User: The target is a DUF2849 domain-containing protein.

Target sequence: MKKILTANNLLSGKVIYLTSEKKWVENLANAVVFDKQEDSDNALTFADTQINKLQSAYLIDVVLTLDGTPMPISNQELIRAAGPTNYFHGKQTEKN

Starting minibinder: MSKEEIYEELIKLFKEILKVKSKEKRMELIKRFIELGMQMPDEDFDLFMRFLAERIEKYREKQ

Co-folded model of the target and the binder:
Amino acid sequence: MKKILTANNLLSGKVIYLTSEKKWVENLANAVVFDKQEDSDNALTFADTQINKLQSAYLIDVVLTLDGTPMPISNQELIRAAGPTNYFHGKQTEKN
Amino acid sequence: MSKEEIYEELIKLFKEILKVKSKEKRMELIKRFIELGMQMPDEDFDLFMRFLAERIEKYREKQ
Repeated sequence: MKKILTANNLLSGKVIYLTSEKKWVENLANAVVFDKQEDSDNALTFADTQINKLQSAYLIDVVLTLDGTPMPISNQELIRAAGPTNYFHGKQTEKN
Repeated sequence: MSKEEIYEELIKLFKEILKVKSKEKRMELIKRFIELGMQMPDEDFDLFMRFLAERIEKYREKQ
């Protein structure tokens, strides 16, 4: 099963994905896709060096659309990727 | 909707999501897919989706 690496930005809490350039982006379409466990394990090891930037990092299973965009196959990760969390803004996120 | 009707609609939406080229249309389909998938236990959804994904990958390998 193809995989991508996801996390949350430590300060903003936003959902982010690892790219092939070892950058973190919010756009799922830019996530690097791992076919081999060796490559995905290396990506997890890299994420461990980033603990001052991330809340948590983990691999998720994806399938590719025809244009190559990774699509998570779990309901929770689809919701997470589709946009901001459902919130009543005054309850959860405070503006600074 | 019955459980069978939910599964049938999920299969239809999944096929559309994989082949559509428009990002806007794909996002619309994904939202409908999520709404429908939330009507079933997450375990059932995830198992069903894993079966579909594995079949799609095997089909693509034959090509």

All structures and binding outcomes here are computational estimates, and none has been measured.

Is the effect on affinity of F to L at binder position 14 positive, negative, or null?

Expert: Null, by prediction. F14 rests against target V63 and M71. The smaller leucine keeps only M71, while binder R60 gains packing against target L64. The starting design remains the template.

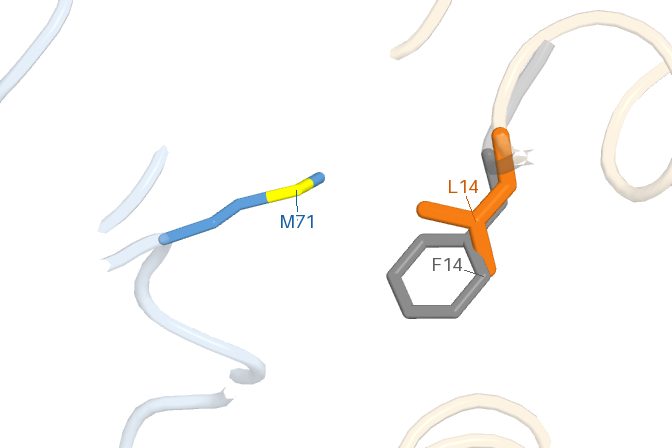
F to L at position 14 near target M71, with the old side chain overlaid in gray, the new in orange and target residues in blue. Dashes in these pictures mark polar contacts in a single prediction; some don't hold up in repeat predictions, and the text doesn't count them.

User: Are D to Q at position 42 and R to L at 50 likely to strengthen binding?

Expert: No, they are predicted to weaken it. In the template, D42 grazes target N75 and R50 forms a salt bridge with target D61. Leucine cannot pair charges, but this candidate has no reliable placement, leaving the cause uncertain.

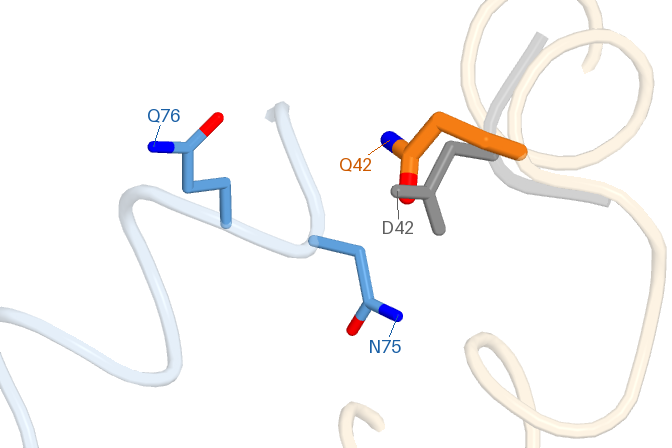
D to Q at position 42, overlaid on the template pose near target N75 and Q76.

User: Would R to H at both positions 26 and 50 hurt the binder's grip?

Expert: Yes, modelled binding weakens. The arginines pair with target D67 and D61, respectively. Shorter, mostly neutral histidines probably suit these acids less well, though their contacts cannot be assigned.

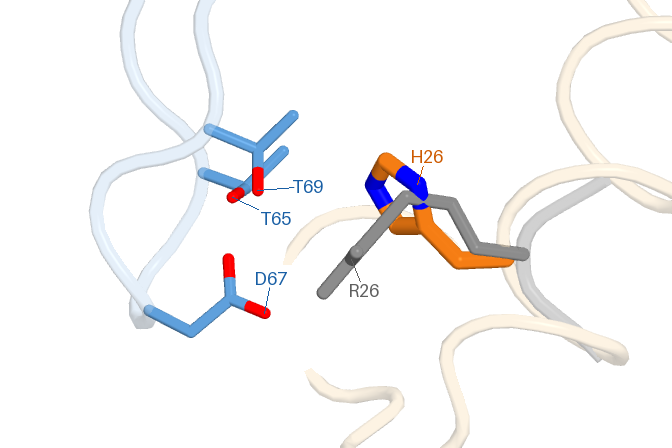
R to H at position 26, overlaid on the template pose near target T65, D67 and T69.

User: Explain what L to F at position 18 does.

Expert: It leaves predicted binding about the same. Both residues touch target T65 and share a backbone hydrogen bond with target L66. The ring adds packing against L66, but other binder residues lose contact with target S74, possibly offsetting that gain.

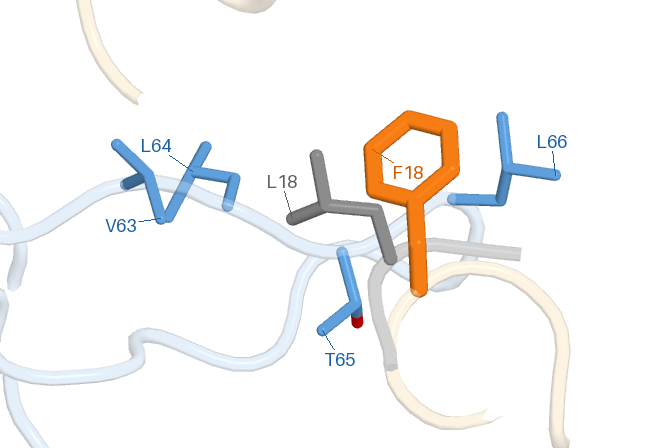
L to F at position 18 beside target V63 through L66.

User: Do L to Y at position 18 and R to K at 50 hurt binding?

Expert: No, computed binding is essentially unchanged. Tyrosine makes the same contacts as phenylalanine. Lysine drops the salt bridge to target D61, suggesting that this pairing is dispensable in this combination.

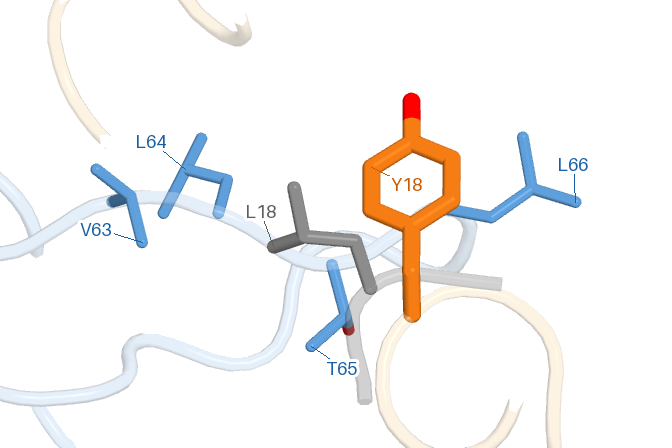
L to Y at position 18 beside target V63 through L66.

User: Report the expected outcome of L to N at position 18 with R to K at 26.

Expert: Binding is likely impaired relative to the template. Polar asparagine may pack poorly where leucine meets target T65, and lysine may miss arginine's partner, target D67. The pose is too uncertain to check either idea.

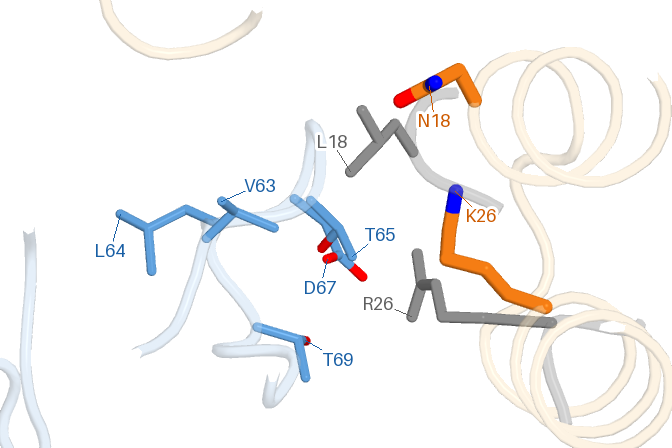
L to N at position 18 and R to K at 26, overlaid on the template pose near target T65 and D67.

User: What is the effect on affinity of L to V at position 18, M to E at 38 and R to K at 50?

Expert: Negative in the prediction, with no dependable pose. Valine shortens the side chain facing target T65, and glutamate brings charge to where methionine meets the target's hydrophobic I79. Either could matter, as could the lysine.

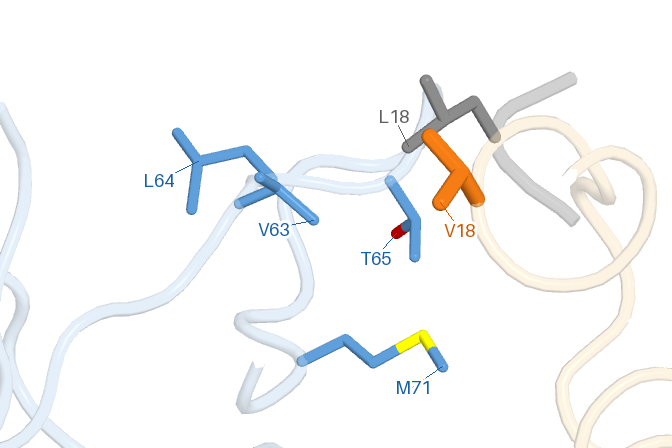
L to V at position 18 near target V63, T65 and M71.

User: Are M to F at position 49, R to V at 50 and E to A at 57 likely to strengthen binding?

Expert: No, weaker binding is expected. In the template, M49 lies against target I73, R50 pairs with target D61, and E57 skims the surface. A rigid ring and a branched valine may fit this helix poorly, but the new contacts are unresolved.

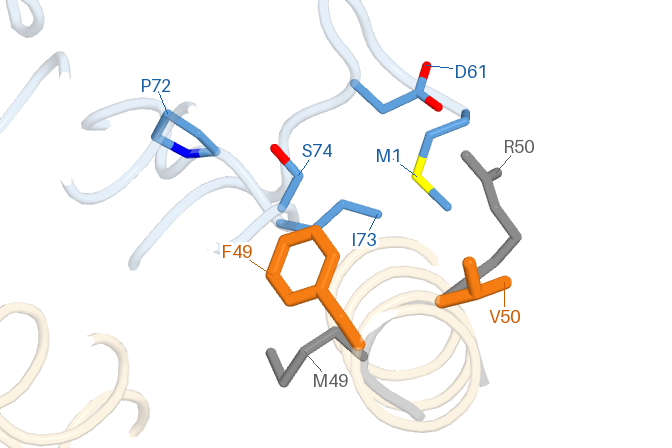
M to F at position 49 and R to V at 50, overlaid on the template pose near target D61 and I73.

User: Would R to Y at position 60 hurt the binder's grip?

Expert: Yes, the predicted grip loosens. R60 hydrogen-bonds to the backbone of target L64. Tyrosine's placement is uncertain, but its stiff ring plausibly cannot reproduce arginine's flexible reach.

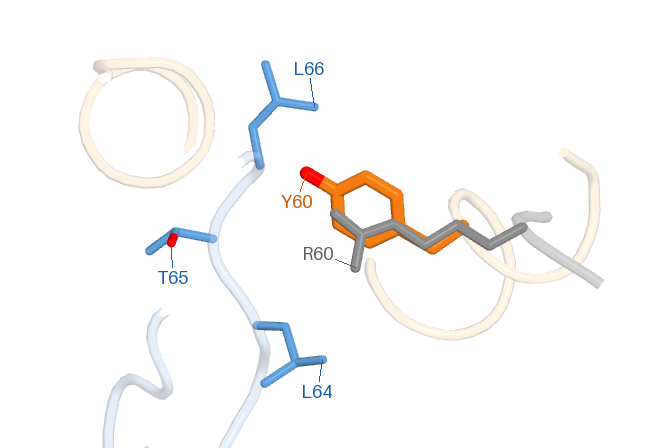
R to Y at position 60 near target L64, T65 and L66.

User: Explain what I to P at position 30 and F to L at 45 do.

Expert: They impair modelled binding and leave no trustworthy pose. I30 only brushes target L78, but proline may distort the binder's second helix. Leucine may also underfill the space F45 occupies against target S74, N75 and L78.

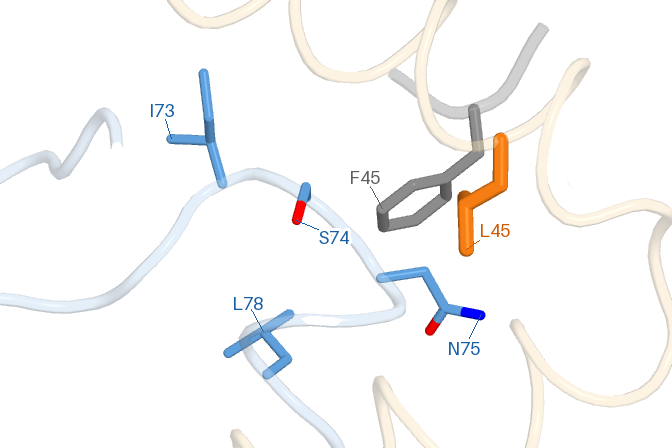
F to L at position 45 near target I73, S74, N75 and L78.

User: Do A to L at position 53 and E to D at 57 hurt binding?

Expert: Yes, they are predicted to. Small A53 nestles against target M1 and I73, where leucine could crowd. Aspartate shortens a side chain that scarcely reaches target M1, K2 and V63. Without a clear pose, neither can be singled out.

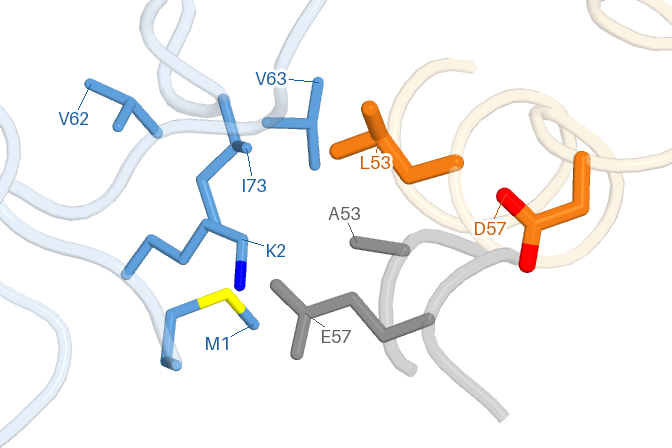
A to L at position 53 and E to D at 57 near target M1, K2, V63 and I73.

User: Report the expected outcome of I to T at position 11 with L to M at 18.

Expert: Binding is likely improved, and this candidate becomes the template. Position 11 has no lasting target contact either way. M18 keeps leucine's contacts and also reaches target V63, while binder A53 shifts from target M1 and I73 to V63. Methionine's flexible, nonpolar chain may explain the gain, though T11 could contribute indirectly.

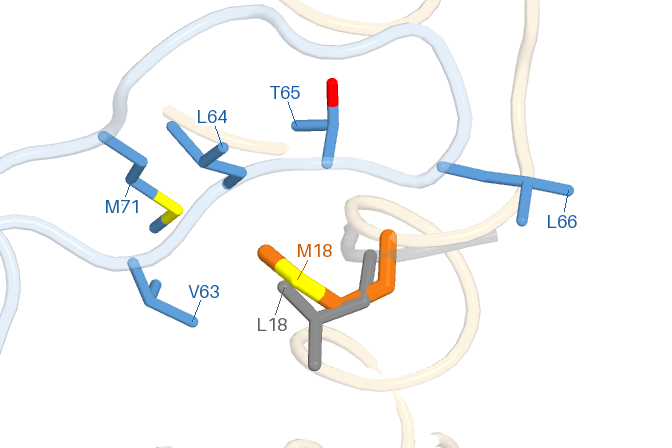
L to M at position 18 near target V63, T65, L66 and M71.

User: Is the effect of D to E at position 42 positive, negative, or null?

Expert: Positive for predicted affinity, so E42 joins the template. Aspartate's hydrogen bond to target N75 gives way to packing by the longer glutamate. Binder A53 regains target I73, while binder M49 loses target M71. These exchanges do not clearly explain the improvement.

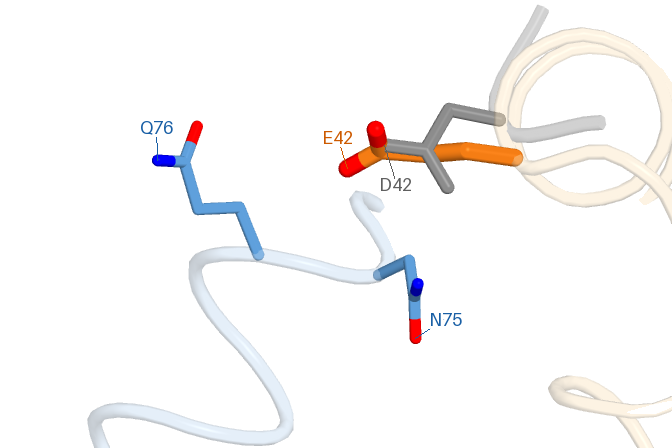
D to E at position 42 near target N75 and Q76.

User: Are M to I at position 18, M to L at 27 and E to H at 42 likely to strengthen binding?

Expert: No, computed binding weakens. I18 trades packing against target V63 for L66, and L27 loses a glancing contact with target A82. Those losses may outweigh the hydrogen bond H42 adds to target N75.

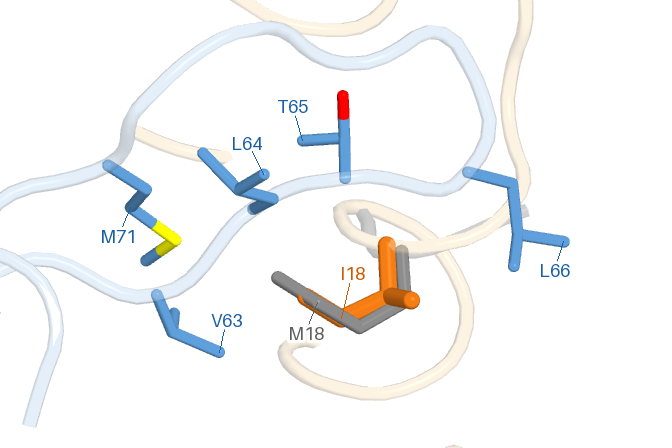
M to I at position 18 near target V63, T65, L66 and M71.

User: Would V to T at position 20 hurt the binder's grip?

Expert: Yes, it is expected to weaken binding. Neither residue in this binder loop steadily touches the target, so contacts offer no explanation.

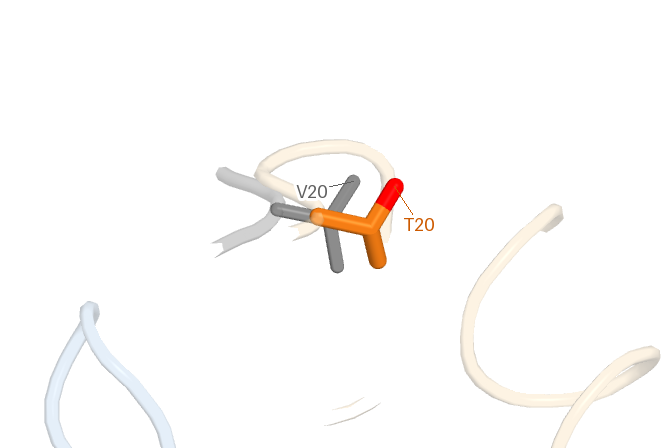
V to T at position 20, with no target residue close enough to draw.

User: Explain what K to H at position 31, F to I at 33 and I to L at 34 do.

Expert: They greatly enhance predicted binding, and all are kept. H31 now grazes target A82, I33 gives up target M71 and only skims L78, and L34 retains target L78 and I79. Binder R26 moves its packing from target T65 to T69. The second helix may sit more comfortably, but the contacts explain neither the size of the gain nor which substitution supplies it.

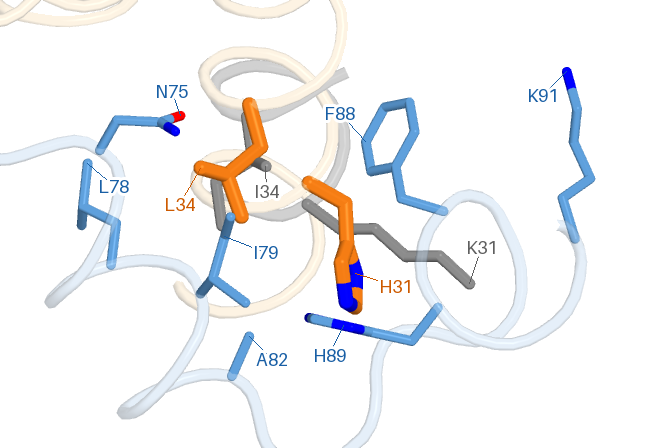
I to L at position 34 and K to H at 31 near target L78, I79, A82 and F88.

User: Which design is best overall, and what does this target want from a binder?

Expert: That candidate is best, with far stronger predicted binding than the start. It carries T11, M18, H31, I33, L34 and E42.

Final sequence: MSKEEIYEELTKLFKEIMKVKSKEKRMELIHRILELGMQMPEEDFDLFMRFLAERIEKYREKQ

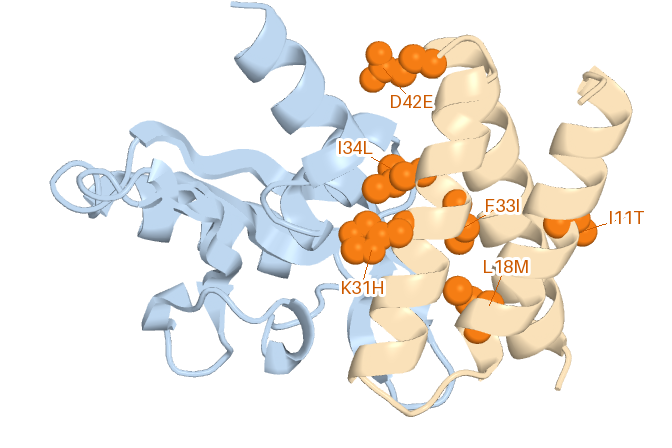
The final complex, with the target pale blue, the binder pale orange and side chains that differ from the start as orange spheres.

The predictions favor a broad nonpolar face. Binder F14, I17, M18 and I30 cover the target patch formed by V63, T65 and M71. Binder L34, M38 and F45 cover target L78, I79 and F88, while binder M49 and small A53 meet target I73. Position 18 tolerates aromatics, but the best design uses flexible methionine.

Around that face, they favor binder arginines at 26 for target D67, at 60 for the backbone of target L64, and at 50 for target D61, although lysine at 50 is tolerated in one combination. Binder E42 and D46 engage target N75, with glutamate preferred over aspartate at 42.

On the binder, they disfavor tyrosine at 60 and threonine at 20, each tested alone. Combined substitutions also suggest, less firmly, avoiding asparagine, valine or isoleucine at 18, proline at 30, charge at 38, nonpolar residues at 50 and bulk at 53.